Editing a minibinder against a Francisella enzyme

A loop tyrosine, contacted by aromatic side chains of the binder, marked the site on the target, Francisella glutathione gamma-glutamylcysteinyltransferase. The binder was a helical, 91-residue miniprotein. All structures and effects on binding described here came from computation, not from laboratory measurement.

Target sequence: MKKVIKTLIFCSLAITVINANASPNTTLPTDTNTTRLTLPKNVVGFSTPQGQELLRTAPEKYSQQYWKLAEYFTTENGISFCGPAADVMVLNALGLEPALAPAHREFTIFDQTNIFYNKDLIKDSITPARIYMHGLPLDETAEIINKQETIDAKPVAKVYHANKFKDEAQFKNTLLNSMKEGKYIIINYNRADMGASGGGHFSPLAAYNPKADMWLLMDVARYKYPPAWVKTSDLYKAIQAKDSESHKPRGVIVVSKSDG

Starting binder: MDLSKLNKEEVKLLFNLSFFLYMLDEALGGDIDEAIEILKVFLEYVAEVYPDKDKVYEIYEMIYDEAEEEDIEDVVNYVRDKYEERYGKFD

The predicted pose of the binder on its target:
Amino acid sequence: MKKVIKTLIFCSLAITVINANASPNTTLPTDTNTTRLTLPKNVVGFSTPQGQELLRTAPEKYSQQYWKLAEYFTTENGISFCGPAADVMVLNALGLEPALAPAHREFTIFDQTNIFYNKDLIKDSITPARIYMHGLPLDETAEIINKQETIDAKPVAKVYHANKFKDEAQFKNTLLNSMKEGKYIIINYNRADMGASGGGHFSPLAAYNPKADMWLLMDVARYKYPPAWVKTSDLYKAIQAKDSESHKPRGVIVVSKSDG
Amino acid sequence: MDLSKLNKEEVKLLFNLSFFLYMLDEALGGDIDEAIEILKVFLEYVAEVYPDKDKVYEIYEMIYDEAEEEDIEDVVNYVRDKYEERYGKFD
């Protein structure tokens, strides 16, 4: 069907597995025609032997967040929904529950639709259509988190624009302290400044490996790039770029829940 | 649907609501009837914020009526294109 958006002449598929020209081999296909881009050389792919070893050797104090984020790893609903997708991952990873989750009946889980059920967000024009048309800057991405109507504990999102950091060491130490405290990190960065294709983006940082000085970036554009380990210096460089909507540098959001 | 009688803010509302319906429909695997029921929950929040509550429900009815005749994605594309044609960059 999707291909046929171009008029979809191909009959459907009830028989795809058999494609009339199907390979005679019984092994799993090796030519999965994925359009995902190749990771740049300066990062380490998550599923490679090296990437797996980076997670296995990461200290627990810097990797405990990975397990909850992986449980809720989601694909952005559209190419401009990286902020909402990252927000949803972190909200669920914190164990928070939305007051309203009508798409899931009795199950209370955040998704990229129910995070907009808030009058202040609507007043501030933080709406799905606005995000579809323009994406979402750093401050507004944090506002989504801070405005969530939850059953019990409330989320707290603290914004650090890149100019708040004196240098790379302060950036790194702020993130490391957040990890040790069981907090979650959303990074807003420019892909091109990390050697990747594209512009402004959001995703969670899930783990840190001190031997490599690398952070696991769980890219919510799952159709474009897999998760990858990225050096602290590359992340620090990539948050310096200004967002054309806010005219402010990018940065990070550190997310926790209120004491309760 | 006839947008000529709607002002800028009303077309903006129409786009916001039609796009949200589209997102819900996609999230529910194309169950437009369930998506419409869930949209009504969001309408309550919008109606509390929007100055003219009756207009909110009037615009909802326009979307509902059009969604009976058209694919909701086509409705969204039409409203977006008209907004941009008349007003430029969505704000």

That tyrosine was the target's Y117. The binder's second helix lay against it, while the first helix covered the target's T113, P128, A129 and Y132.

1. The first candidate carried N16Y, in helix 1, where asparagine had hydrogen-bonded to the target's T127 and touched A129. If this edit was made, the prediction ran, binding would be far worse than with the starting design. The tyrosine rested on T127 without the hydrogen bond or the A129 contact, suggesting that a bulky ring fitted poorly here.

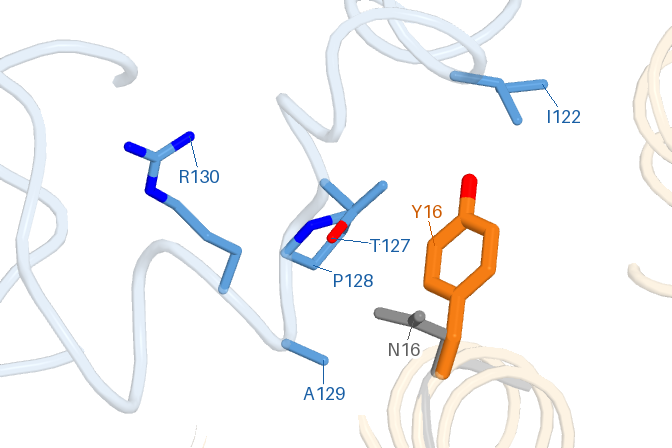
N16Y beside target I122, T127, P128, A129 and R130, with the old side chain gray, the new one orange and target residues blue. The close-ups each come from a single predicted structure, whose polar contacts are dashed; a bond that most other predictions lack is treated as absent in the text.

2. V49I enlarged a helix 2 valine that lay against the target's K119, I122 and K123. As modelled, the edit appeared to impair binding. Isoleucine kept the same partners, although the binder's F15 lost the target's Y132. The local contacts did not explain the decline.

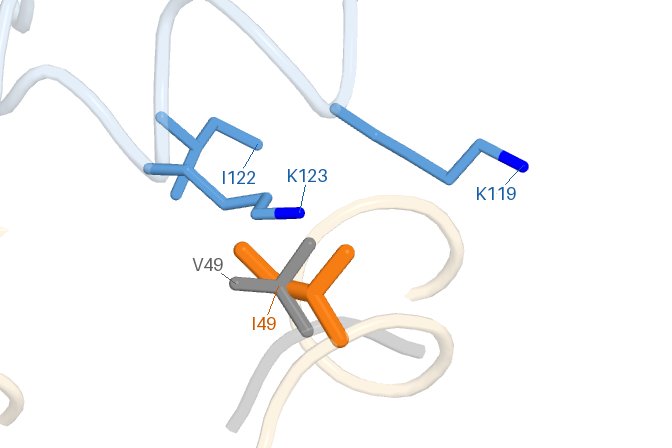
V49I with target K119, I122 and K123.

3. F20L removed a helix 1 ring that touched the target's T113, Y117 and P128. The predicted effect on binding was unfavorable. Leucine reached only T113, so the broader phenylalanine was probably needed to span this patch.

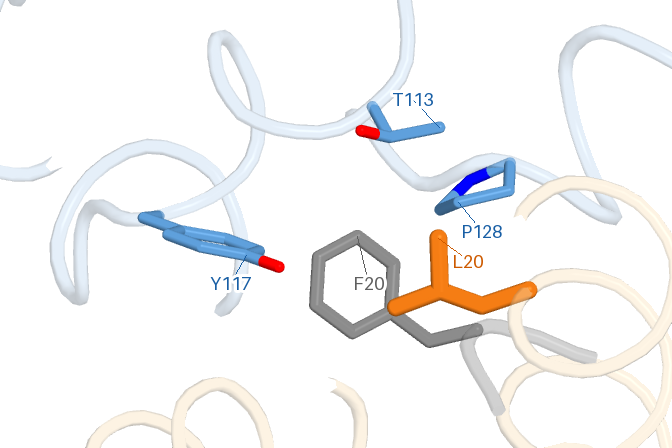
F20L with target T113, Y117 and P128.

4. F15W and M23L came together in helix 1. F15 had contacted the target's A129, Y132 and M133, and M23 its F81, T113 and P128. Modelled in complex, this candidate was seemingly a far weaker binder. Tryptophan kept the old partners, leucine lost T113, and the binder's R80 lost its hydrogen bond to Y132. Either the larger ring or leucine's shorter reach could have been responsible.

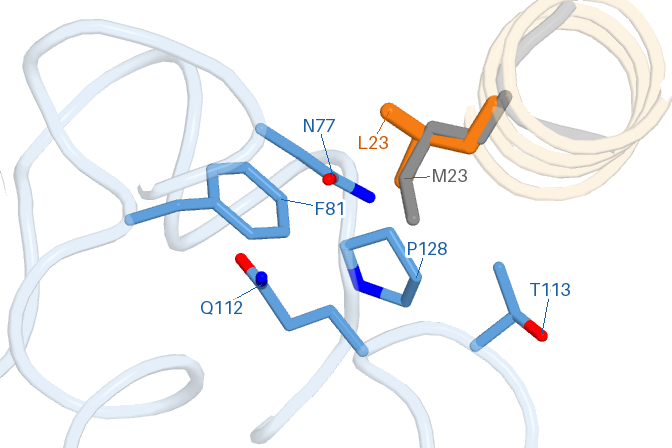
M23L with target N77, F81, Q112, T113 and P128.

5. F42M and E48Y changed helix 2, where F42 had nestled against the target's F116, Y117 and I122, and E48 had formed a salt bridge with its K119. In this candidate, predicted recognition of the target was far poorer. The binder could not be placed reliably. Losing the ring, the charge pair or both may have mattered.

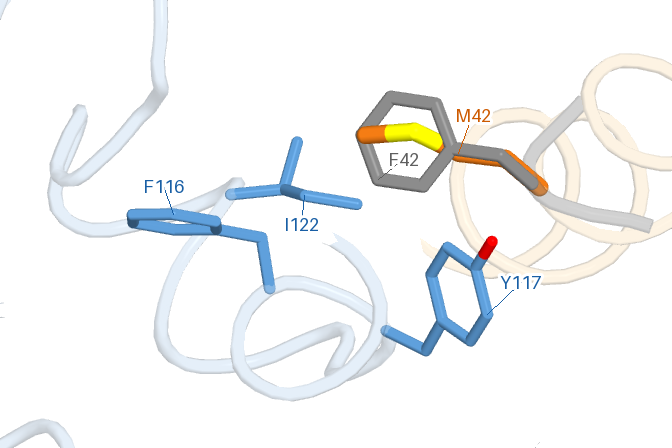
F42M with target F116, Y117 and I122.

6. N16K and F42D replaced the asparagine bonded to the target's T127 and the ring beside its F116, Y117 and I122. Carrying both, the computed complex appeared far less stable than that of the best design so far. No dependable arrangement emerged. Burying aspartate against nonpolar side chains would plausibly be costly, but its effect could not be separated from the lysine's.

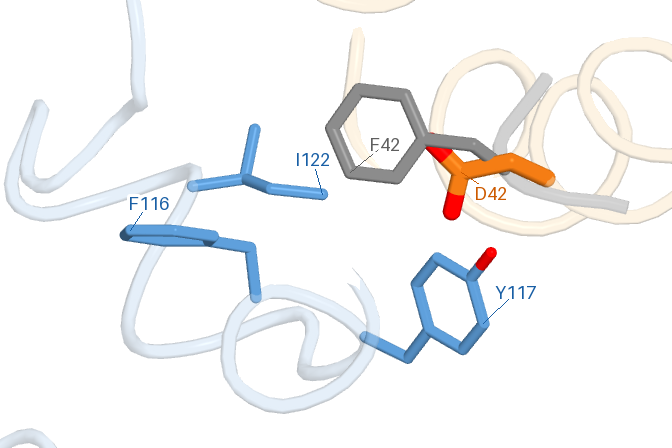
F42D, laid onto the earlier design's pose, with target F116, Y117 and I122.

7. I36V shortened a helix 2 residue that had no lasting contact with the target. With this edit, the binder was expected to bind about equally well. Valine also stayed clear of the target, which probably explained the tolerance. The edit was not kept.

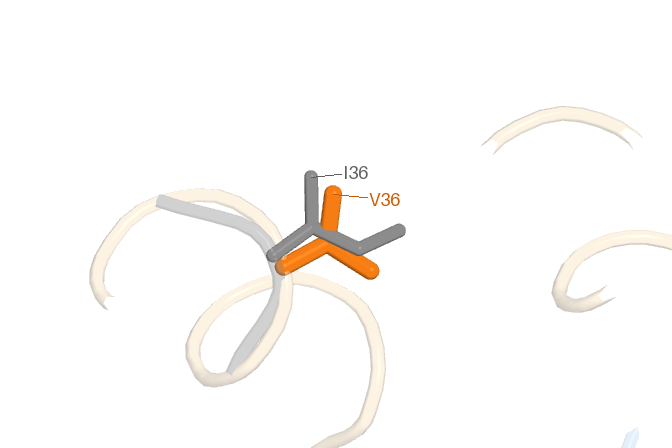
I36V, with no target residue close enough to draw.

8. R80M replaced a helix 4 arginine that hydrogen-bonded to the target's Y132 and leaned on M133. The modelled edit seemed to leave binding essentially unaffected. Methionine gave up the hydrogen bond but kept M133 and reached the target's K2, as did the binder's N77. The bond was perhaps dispensable, or offset by the new packing. The starting binder remained the best design so far.

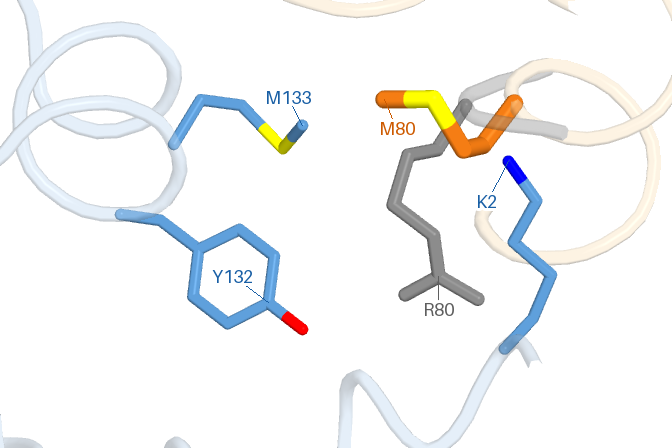
R80M with target K2, Y132 and M133.

9. I38Y changed a helix 2 isoleucine that sat against the target's loop residues P102 and A103. The computed effect on binding was favorable. Tyrosine kept both contacts and hydrogen-bonded to the backbone of P102, while its own backbone bonded to the target's Y117. A ring with a polar tip likely suited a loop offering both nonpolar surface and free backbone groups. I38Y was carried forward.

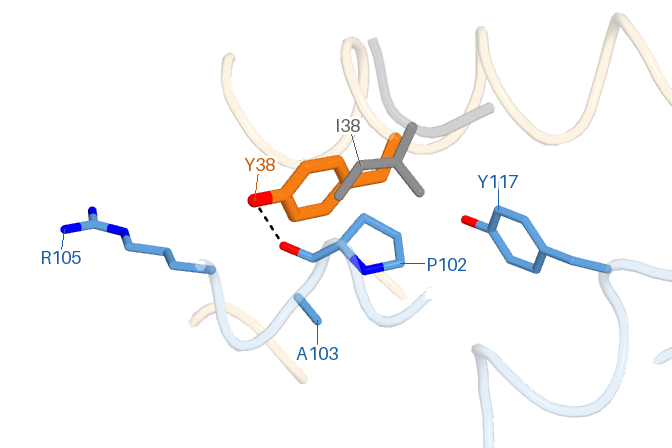
I38Y with target P102, A103, R105 and Y117.

10. F20S and Y45W altered helices 1 and 2. F20 had touched the target's T113, Y117 and P128, and Y45 its L100, Y117, N118 and K119. Modelled with the target, this candidate looked a far weaker binder than the best design so far. Its position on the target was uncertain. As with F20L, losing the ring may have hurt, though tryptophan could also have contributed.

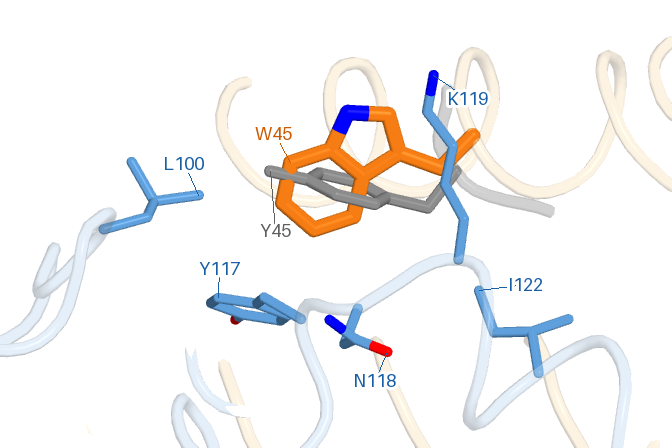
Y45W with target L100, Y117, N118, K119 and I122.

11. F90Y added a hydroxyl in the binder's terminal loop, where phenylalanine touched the target's R130 and M133 and hydrogen-bonded through its backbone to H134. Predicted recognition of the target was better. Tyrosine preserved those interactions and also lay against H134, so fuller coverage of this helix end was a likely reason. F90Y joined I38Y.

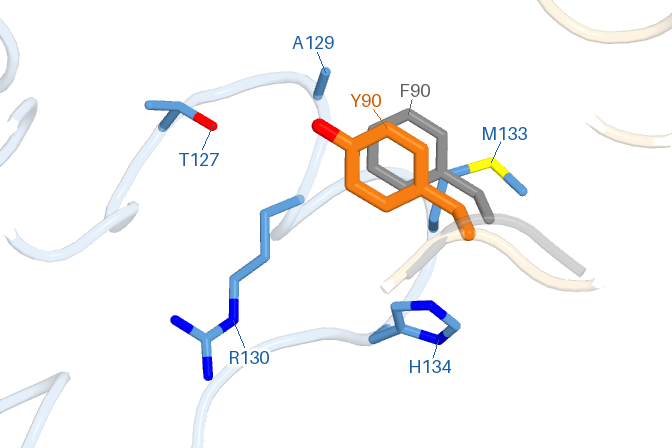
F90Y with target T127, A129, R130, M133 and H134.

12. A27V enlarged a helix 1 alanine that only grazed the target's T113. Carrying it, the modelled complex appeared about as stable as that of the best design so far. Valine brushed the target's N77, A103, D111 and T113, apparently too lightly to matter, and was not retained.

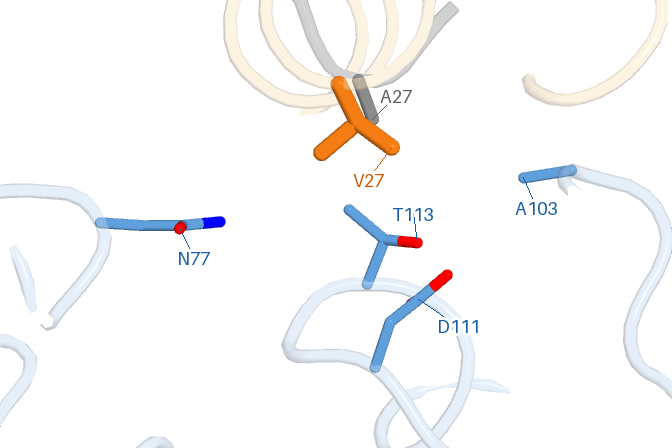
A27V with target N77, A103, D111 and T113.

13. F42Y and E84L changed the helix 2 ring beside the target's F116, Y117 and I122 and a helix 4 glutamate that skimmed its M133. If both were made, the binder was predicted to bind better. Tyrosine kept the ring's partners, leucine settled against M133, and the binder shifted, with its I32 meeting the target's K3. Leucine plausibly suited the nonpolar methionine better than glutamate had, but neither edit was tested alone. Both were carried forward.

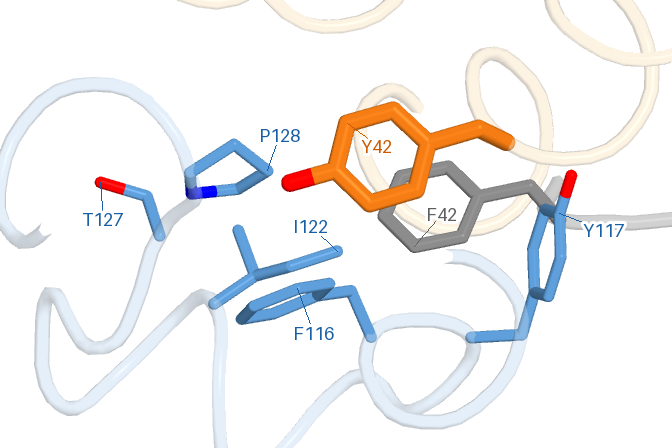
F42Y with target F116, Y117, I122, T127 and P128.

14. D71T changed a loop aspartate at the fringe of the target's K3 and T7, and D81P a helix 4 aspartate without persistent target contact. As modelled, the pair appeared to impair binding, and it was dropped. Neither new residue held on to the target. The binder's R80 gained packing against the target's Y132, but I32 lost the target's K3, and E34 its salt bridge to the target's R105. Proline may have distorted the helix, although D71T could not be excluded.

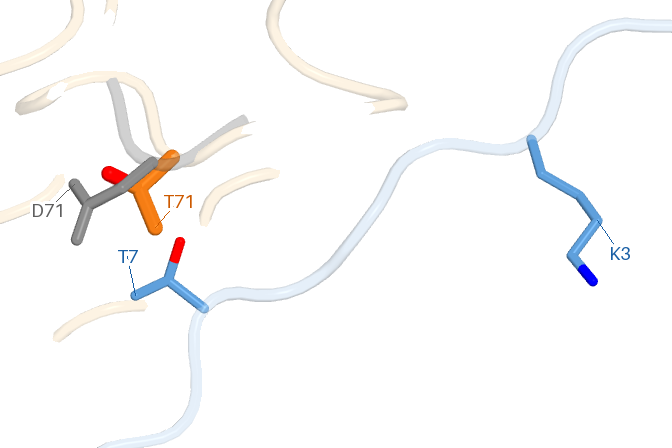
D71T with target K3 and T7.

The best design overall was candidate 13, which combined I38Y, F42Y, E84L and F90Y and was predicted, with a confidently modelled interface, to bind far better than the start.

Final binder: MDLSKLNKEEVKLLFNLSFFLYMLDEALGGDIDEAIEYLKVYLEYVAEVYPDKDKVYEIYEMIYDEAEEEDIEDVVNYVRDKYLERYGKYD

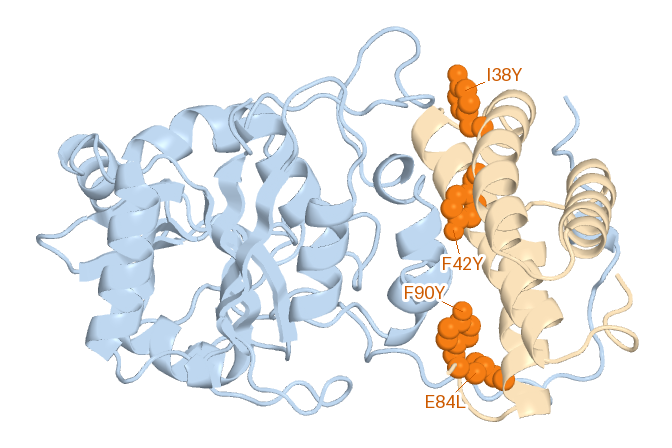
The whole final complex, with the target pale blue, the binder pale orange and side chains that differ from the start as orange spheres.

The predictions favored a largely aromatic, nonpolar binder face. On helix 1, F15, F19, F20 and M23 covered the target's surface around P128 and Y132, with small, polar N16 supplying a hydrogen bond. On helix 2, they favored tyrosine at 38 against the target's P102 loop, and retained aromatic rings at 42 and 45 around its Y117, with glutamate at 48 opposite its K119. Near the target's M133 and H134, they favored tyrosine at binder position 90 and possibly leucine at 84.

Binder positions 27, 36 and 80 tolerated the edits tried. The predictions argued against a bulky ring at 16, a smaller side chain at 20 and isoleucine at 49. Less certainly, because these edits came in pairs, they disfavored F15W with M23L, losing the ring at 42 and placing proline in helix 4.